User: The target is a MoaD/ThiS family protein from unclassified Candidatus Bathyarchaeota, possibly a single domain of it. Where does the 83-residue minibinder sit on it?

Target sequence: MDGVRVKVRFYARLRELIGVEELVLELDDSDFSFLIDKLREVLGRKAEYIFADDLAPRHGLLFSVNDRLIHPSRLKSLELKDRDIVDIMPPPSGG

Starting binder: MSEREKRELRAYKRGLKRFKREAKRFAREHGKEEELDEIMRENGVDPDKPIEDLNSAQIQGMGRVYLRVYEMMDEAAEEEAAQ

Modelled complex:
């Protein structure tokens, strides 16, 4: 079975915290949980900037898939397709 | 404003352009464009003002706007489920 290839792009402060602008990941299957697992594998503890211990997205993060905004509560039921692009942006810093 | 704060603001604006476009697309597809514009104004953001011209307070306002967009998305999903 061919893997699902996904690009993940990080913005603003999240990009600085993660240390890269983007990652290209090969997933074992299409369910969004496999992206979470791969991100935790590749980023190690830095994945905590994106997902909490219970794998819920950190509060205030914006997610999109292929330039379409996705409500964070819908991520766990999301099926990813080959070549999908996921964009992740943090909430604005308090001033 | 410190040089670091200026860099952070610029980096945030680059992402915000993408996400504002996506929020507007969602609103258009659901007939909610005027509602989104009103939400922006309520949070101190002129819907027609370029992202590049927003100040820090207006950027914070955009953060609040997206919380309201999530509510709009929940309502749309509930309407589809109720049929």
């Amino acid at each position: 079975m061919d893997g699902v290839r996904v690009k993940v792009r990080f913005y603003a402060r999240l990009r600085e915290l993660i240390g890269v602008e983007e990652l290209v990941l090969e997933l074992d299957d299409s369910d969004f949980s496999f992206l979470i697992d791969k991100l935790r594998e590749v980023l190690g503890r830095k994945a905590e900037y994106i997902f909490a211990d219970d794998l819920a997205p950190r509060h205030g993060l914006l997610f999109s898939v292929n330039d379409r905004l996705i409500h964070p509560s819908r991520l766990k039921s999301l099926e990813l397709k080959d070549r999908d692009i996921v964009d992740i942006m943090p909430p604005p810093s308090g001033g | 404003m410190s040089e670091r704060e200026k860099r952070e603001l610029r980096a945030y604006k680059r992402g915000l352009k993408r996400f504002k476009r996506e929020a507007k697309r969602f609103a258009r597809e659901h007939g909610k464009e005027e509602e989104l514009d009103e939400i922006m104004r309520e949070n101190g953001v002129d819907p027609d003002k370029p992202i590049e011209d927003l100040n820090s307070a207006q950027i914070q306002g955009m953060g609040r706007v997206y919380l309201r967009v999530y509510e709009m998305m929940d309502e749309a999903a509930e309407e589809e489920a109720a049929q």

Reply: The site includes a hydrophobic patch around target Leu62, Leu69 and Met89, the acidic Asp67 and Asp87, and the proline-rich tail. Binder helix 1 brings Arg18, Phe19 and Glu22 to the patch and acids, while helix 3 reaches target Leu62, His71 and the tail. All binding effects here are estimated from modeled structures, without experimental testing.

User: The first trial makes p.Glu22Val and p.Gln58Glu in the binder. What happens?

Reply: Predicted affinity increases greatly, and this design becomes the current lead. Binder Glu22 hydrogen-bonds to target Ser64 but sits near the like-charged Asp67 and Asp87. Valine instead rests against target Ser64, Asp67 and Leu69, and the pose shifts. Relief of repulsion is a plausible cause, since binder position 58 has no stable contact, but the mutations are not tested separately.

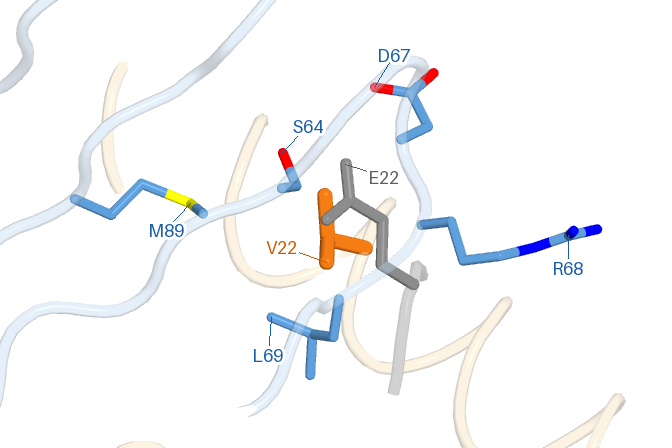
Binder p.Glu22Val near target Ser64, Asp67 and Leu69, with the old side chain gray, the new one orange and target residues blue. Here and below, any dashes link polar atoms that lie close in one sampled model; the text counts only contacts that most of the models share.

User: What about p.Glu8Arg with p.Phe26Met?

Reply: The pair is predicted to weaken binding and is dropped. In helix 1, Arg8 turns repulsion from target Glu16 into a salt bridge, while Met26 touches target Leu69 as phenylalanine does. These contacts do not explain the loss.

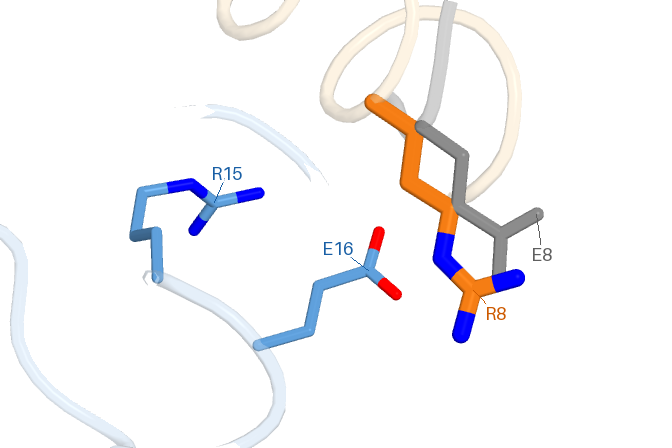
Binder p.Glu8Arg beside target Arg15 and Glu16.

User: How do p.Arg21Asp and p.Ala77Gly fare?

Reply: They bring a large predicted loss, so neither stays. Binder position 21 loses its salt bridge to target Asp67, and position 77 in helix 3 nearly loses touch with target His71. Aspartate and glycine also tend to destabilize helices, so either could contribute.

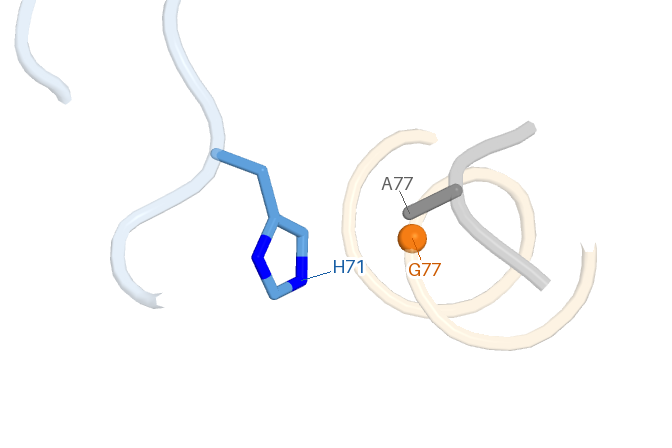
Binder p.Ala77Gly beside target His71.

User: And p.Tyr12Gln with p.Tyr70Met?

Reply: This design outperforms the current lead in silico and replaces it. Binder Tyr12 leans on target Ala12, whereas glutamine only grazes Ala12, Pro92 and Ser93. In helix 3, Met70 keeps contact with target Gly60 but not Leu62. Elsewhere, binder Leu16 gains target Pro92 and binder Val22 gains target Met89. Removing bulky rings may let these neighbors settle, though neither mutation can be credited alone.

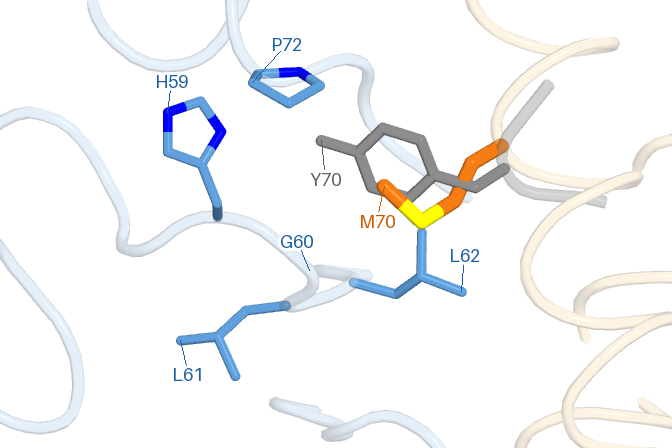
Binder p.Tyr70Met near target Gly60, Leu61 and Leu62.

User: What does p.Asp74Lys do?

Reply: Predicted affinity decreases, so Asp74 stays. This helix 3 aspartate hydrogen-bonds to target His71, which lysine merely brushes. A short hydrogen-bond acceptor probably suits the histidine better than a long, positive side chain.

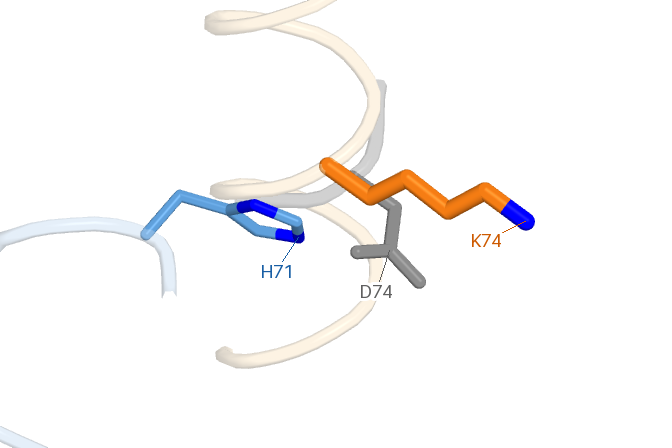
Binder p.Asp74Lys beside target His71.

User: What follows from p.Phe19Gln?

Reply: The variant is expected to be a much weaker binder and is discarded. Binder Phe19 lies against target Leu62, while glutamine contacts target Pro92 instead. Binder Met73 also loses Leu62. A polar amide is probably poor cover for this hydrophobic patch.

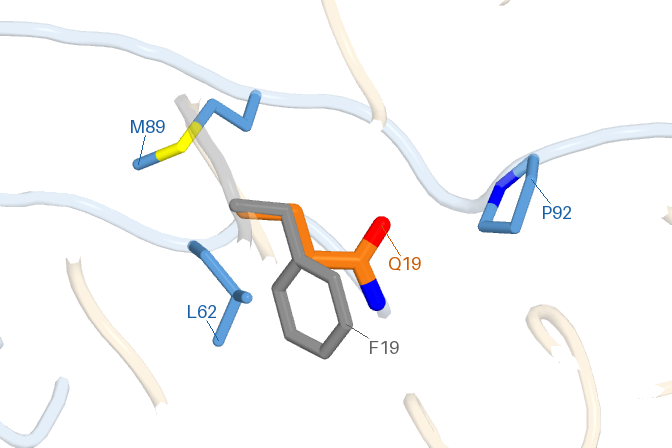
Binder p.Phe19Gln among target Leu62, Met89 and Pro92.

User: How about p.Arg18Glu with p.Tyr66Asn?

Reply: Predicted affinity decreases sharply, and the current lead stands. Binder Arg18 forms salt bridges with target Asp67 and Asp87, where glutamate faces like charges. In helix 3, Tyr66 hydrogen-bonds to the backbone of target Gly60, Leu62 and Met89 and lies along the tail prolines, while asparagine retains only Pro91. Both repulsion and lost packing could matter.

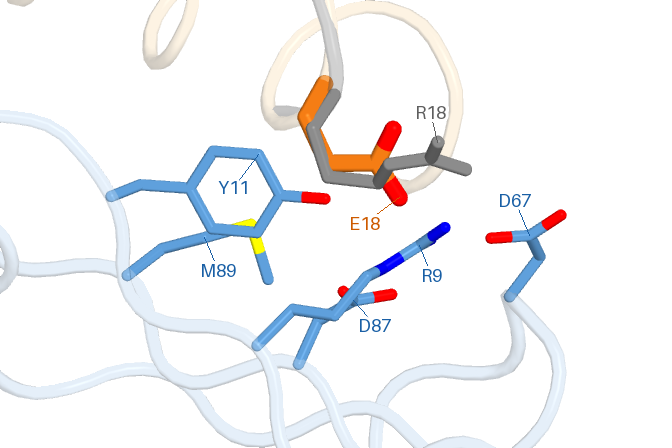
Binder p.Arg18Glu near target Tyr11, Asp67 and Asp87.

User: What comes of p.Gln12Lys and p.Arg25Glu?

Reply: Predicted affinity is about the same, so neither is kept. Binder Lys12 gains a hydrogen bond to target Ser93. Further along helix 1, Glu25 gives up arginine's bond to the target Asn66 backbone, but also its repulsion from Arg68. The effects may cancel or simply be small.

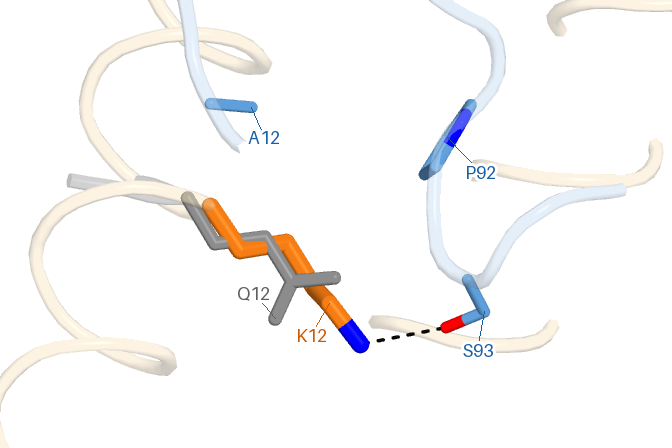
Binder p.Gln12Lys near target Ala12, Pro92 and Ser93.

User: And the trial with p.Arg14Phe and p.Tyr66Trp?

Reply: It underperforms in silico and is set aside. Binder Phe14 meets target Tyr11 and Arg15, where arginine only skims Tyr11 and Glu21. Binder Trp66 still covers the prolines but loses the backbone bonds to target Leu62 and Met89. That may be the cost, although position 14 could share responsibility.

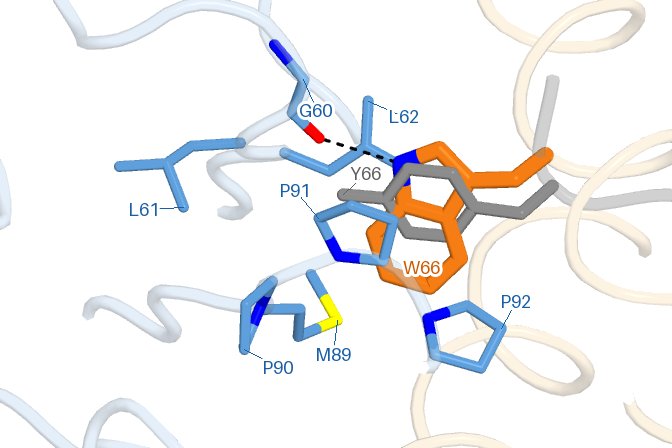
Binder p.Tyr66Trp near target Gly60, Leu62 and Met89 through Pro92.

User: What does p.Gln12Ile change?

Reply: Predicted binding is essentially unchanged, and glutamine stays. Isoleucine only grazes target Ala12, and glutamine's contacts are also light, so there seems to be little here for a hydrophobic side chain to grip.

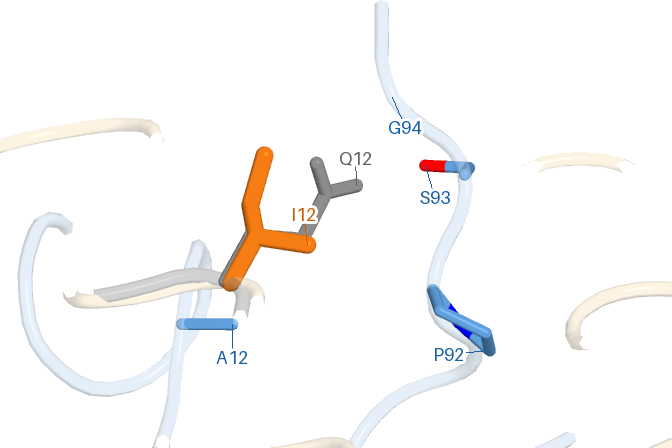
Binder p.Gln12Ile near target Ala12, Pro92 and Ser93.

User: How does p.Arg25Lys do?

Reply: It performs much like the current lead in silico and is not adopted. Lysine keeps contact with target Asp67 but loses Arg68 and the Asn66 backbone bond, suggesting that arginine's extra interactions add little overall.

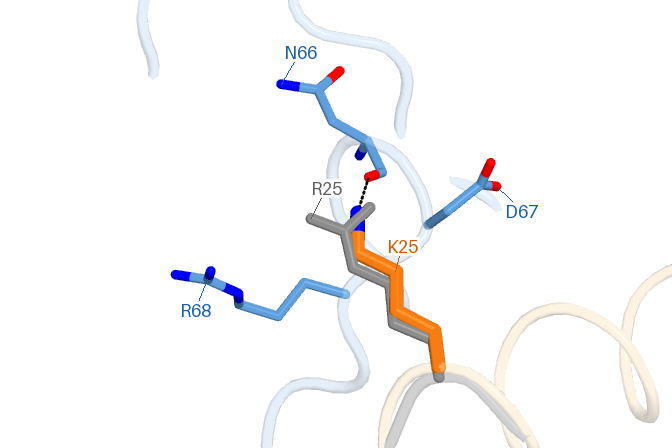
Binder p.Arg25Lys beside target Asn66, Asp67 and Arg68.

User: What about p.Val22Pro?

Reply: The predicted loss is large, so valine remains. Proline still touches target Asp67 and Leu69 but loses Met89, and binder Arg18 loses its hydrogen bond to target Tyr11. Lacking a backbone amide hydrogen, proline probably distorts helix 1 in the middle of the interface.

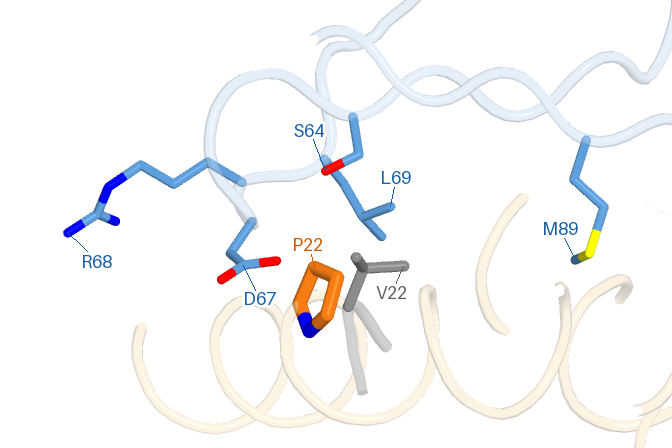
Binder p.Val22Pro near target Asp67, Leu69 and Met89.

User: And p.Arg18Leu?

Reply: Predicted affinity holds steady, and arginine is retained. Leucine gives up the salt bridges and the hydrogen bond but still nestles against target Tyr11, Asp87 and Met89, and it avoids repulsion from target Arg9. Packing may therefore matter more here than positive charge.

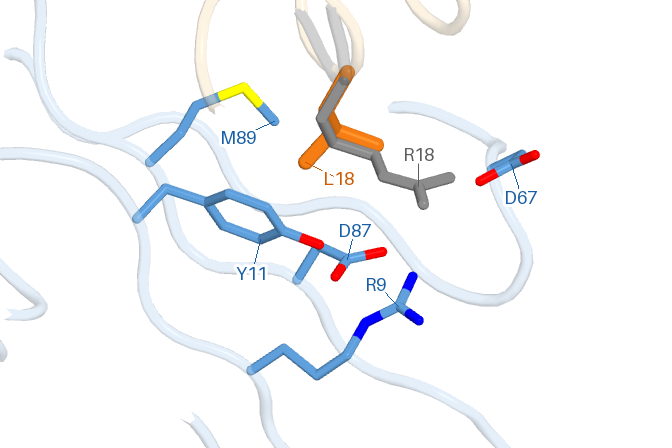
Binder p.Arg18Leu among target Tyr11, Asp87 and Met89.

User: What happens with p.Gly15Leu?

Reply: It is predicted to strengthen binding and joins the current lead. Binder Gly15 scarcely reaches target Tyr11, whereas leucine fits against Tyr11, Ala12, Met89, Pro90 and Pro92. It probably fills a hydrophobic gap and may steady helix 1. Binder Gln12 also settles onto the target's tail, and binder Arg14 gains a hydrogen bond to the target Phe10 backbone.

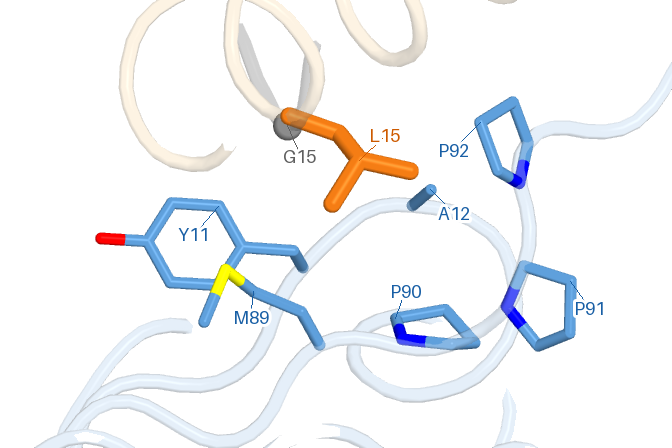
Binder p.Gly15Leu among target Tyr11, Ala12, Met89, Pro90 and Pro92.

User: How do p.Gln12Asn and p.Leu16Ala compare?

Reply: There is no clear predicted change, so neither is carried forward. Binder Asn12 still bonds to the target Ser93 backbone, and binder Ala16 still touches target Pro92. The shorter side chains appear to preserve enough contact with the tail.

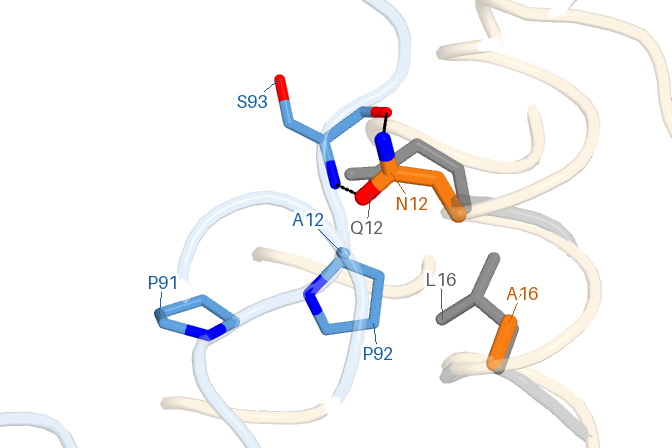
Binder p.Gln12Asn and p.Leu16Ala near target Ala12, Pro92 and Ser93.

User: What of p.Arg14Trp with p.Gln60Leu?

Reply: Binding is expected to be similar, and the current lead stays. Binder Trp14 loses the bond to target Phe10 and a salt bridge to Glu21, while Leu60 in helix 3 loses contact with target Gly94. Those interactions seem dispensable.

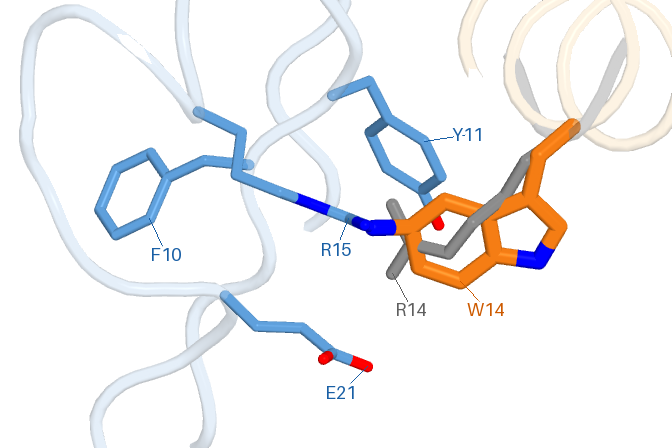
Binder p.Arg14Trp near target Phe10, Tyr11, Arg15 and Glu21.

User: What is the effect of p.Phe26Tyr?

Reply: Predicted affinity stays about level, and phenylalanine is kept. Either ring rests on target Leu69, and the added hydroxyl finds no hydrogen-bond partner on the target, which may explain the tie.

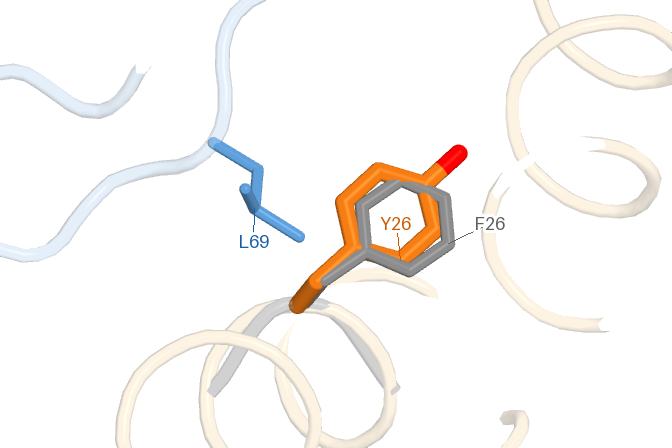
Binder p.Phe26Tyr beside target Leu69.

User: And p.Ile59Leu with p.Met73Glu?

Reply: The pair roughly matches the current lead in silico and is not kept. In helix 3, position 59 loses only a faint contact with target Ser93. Binder Glu73 loses target Leu62 but keeps Leu69 and His71, adding a bond to the His71 backbone that may compensate.

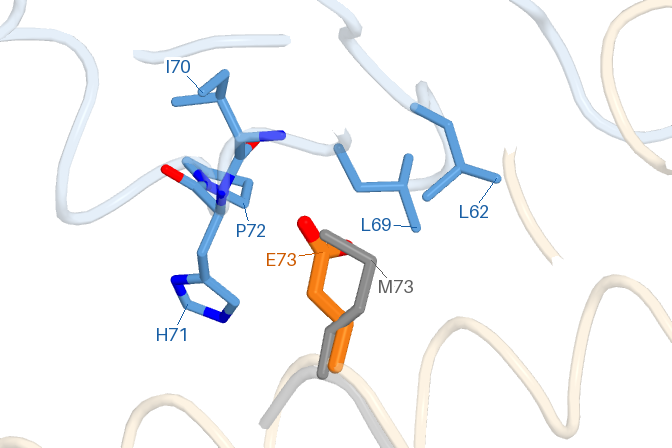
Binder p.Met73Glu near target Leu62, Leu69 and His71.

User: How do p.Arg21Ala and p.Tyr66Phe fare?

Reply: Neither a gain nor a loss is predicted, so the current lead stands. Binder Ala21 loses contact with target Asp67. Binder Phe66 loses tyrosine's hydrogen bonds but still covers target Leu62 and the prolines. This suggests that the ring matters more than the hydroxyl, and that lost hydrogen bonds alone do not explain the earlier tryptophan result at this position.

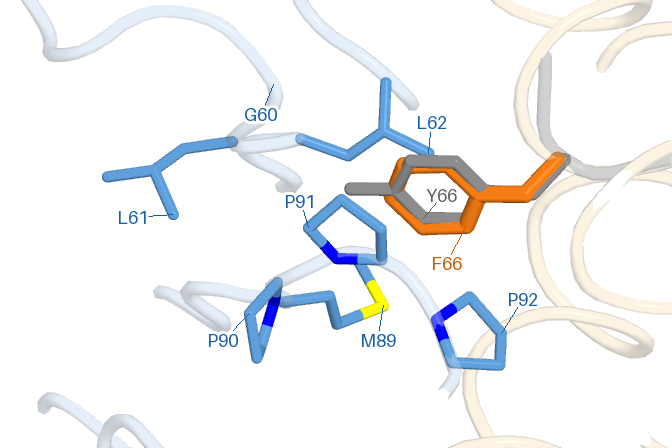
Binder p.Tyr66Phe near target Leu62 and Met89 through Pro92.

User: Which design is best overall?

Reply: The one carrying p.Tyr12Gln, p.Gly15Leu, p.Glu22Val, p.Gln58Glu and p.Tyr70Met. It is expected to be a much stronger binder than the start, and its interface is modeled with confidence.

Final sequence: MSEREKRELRAQKRLLKRFKRVAKRFAREHGKEEELDEIMRENGVDPDKPIEDLNSAEIQGMGRVYLRVMEMMDEAAEEEAAQ

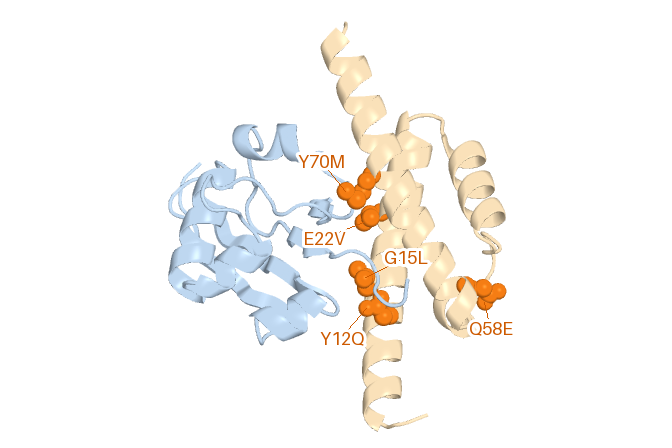
The final complex, with the target pale blue, the binder pale orange and side chains that differ from the start as orange spheres.

User: What does this target want from a binder?

Reply: The predictions favor a hydrophobic face on helix 1: leucine at binder position 15 between target Tyr11 and the prolines, phenylalanine at 19 against target Leu62, and a small nonpolar residue such as valine at 22 beside target Asp67 and Leu69. On helix 3, they favor aspartate at 74 facing target His71, and tyrosine or phenylalanine at 66 along the prolines, though the evidence for 66 comes from paired mutations.

Binder position 18 accepts arginine or leucine against target Tyr11 and Met89. Binder positions 12 and 25 tolerate several side chains, and 26 takes phenylalanine or tyrosine.

The predictions argue against proline at binder position 22, glutamine at 19 and lysine at 74. Less certainly, because these changes are never isolated, they disfavor asparagine or tryptophan at 66, glycine at 77, and acidic side chains at 18, 21 or 22, near the target's Asp67 and Asp87.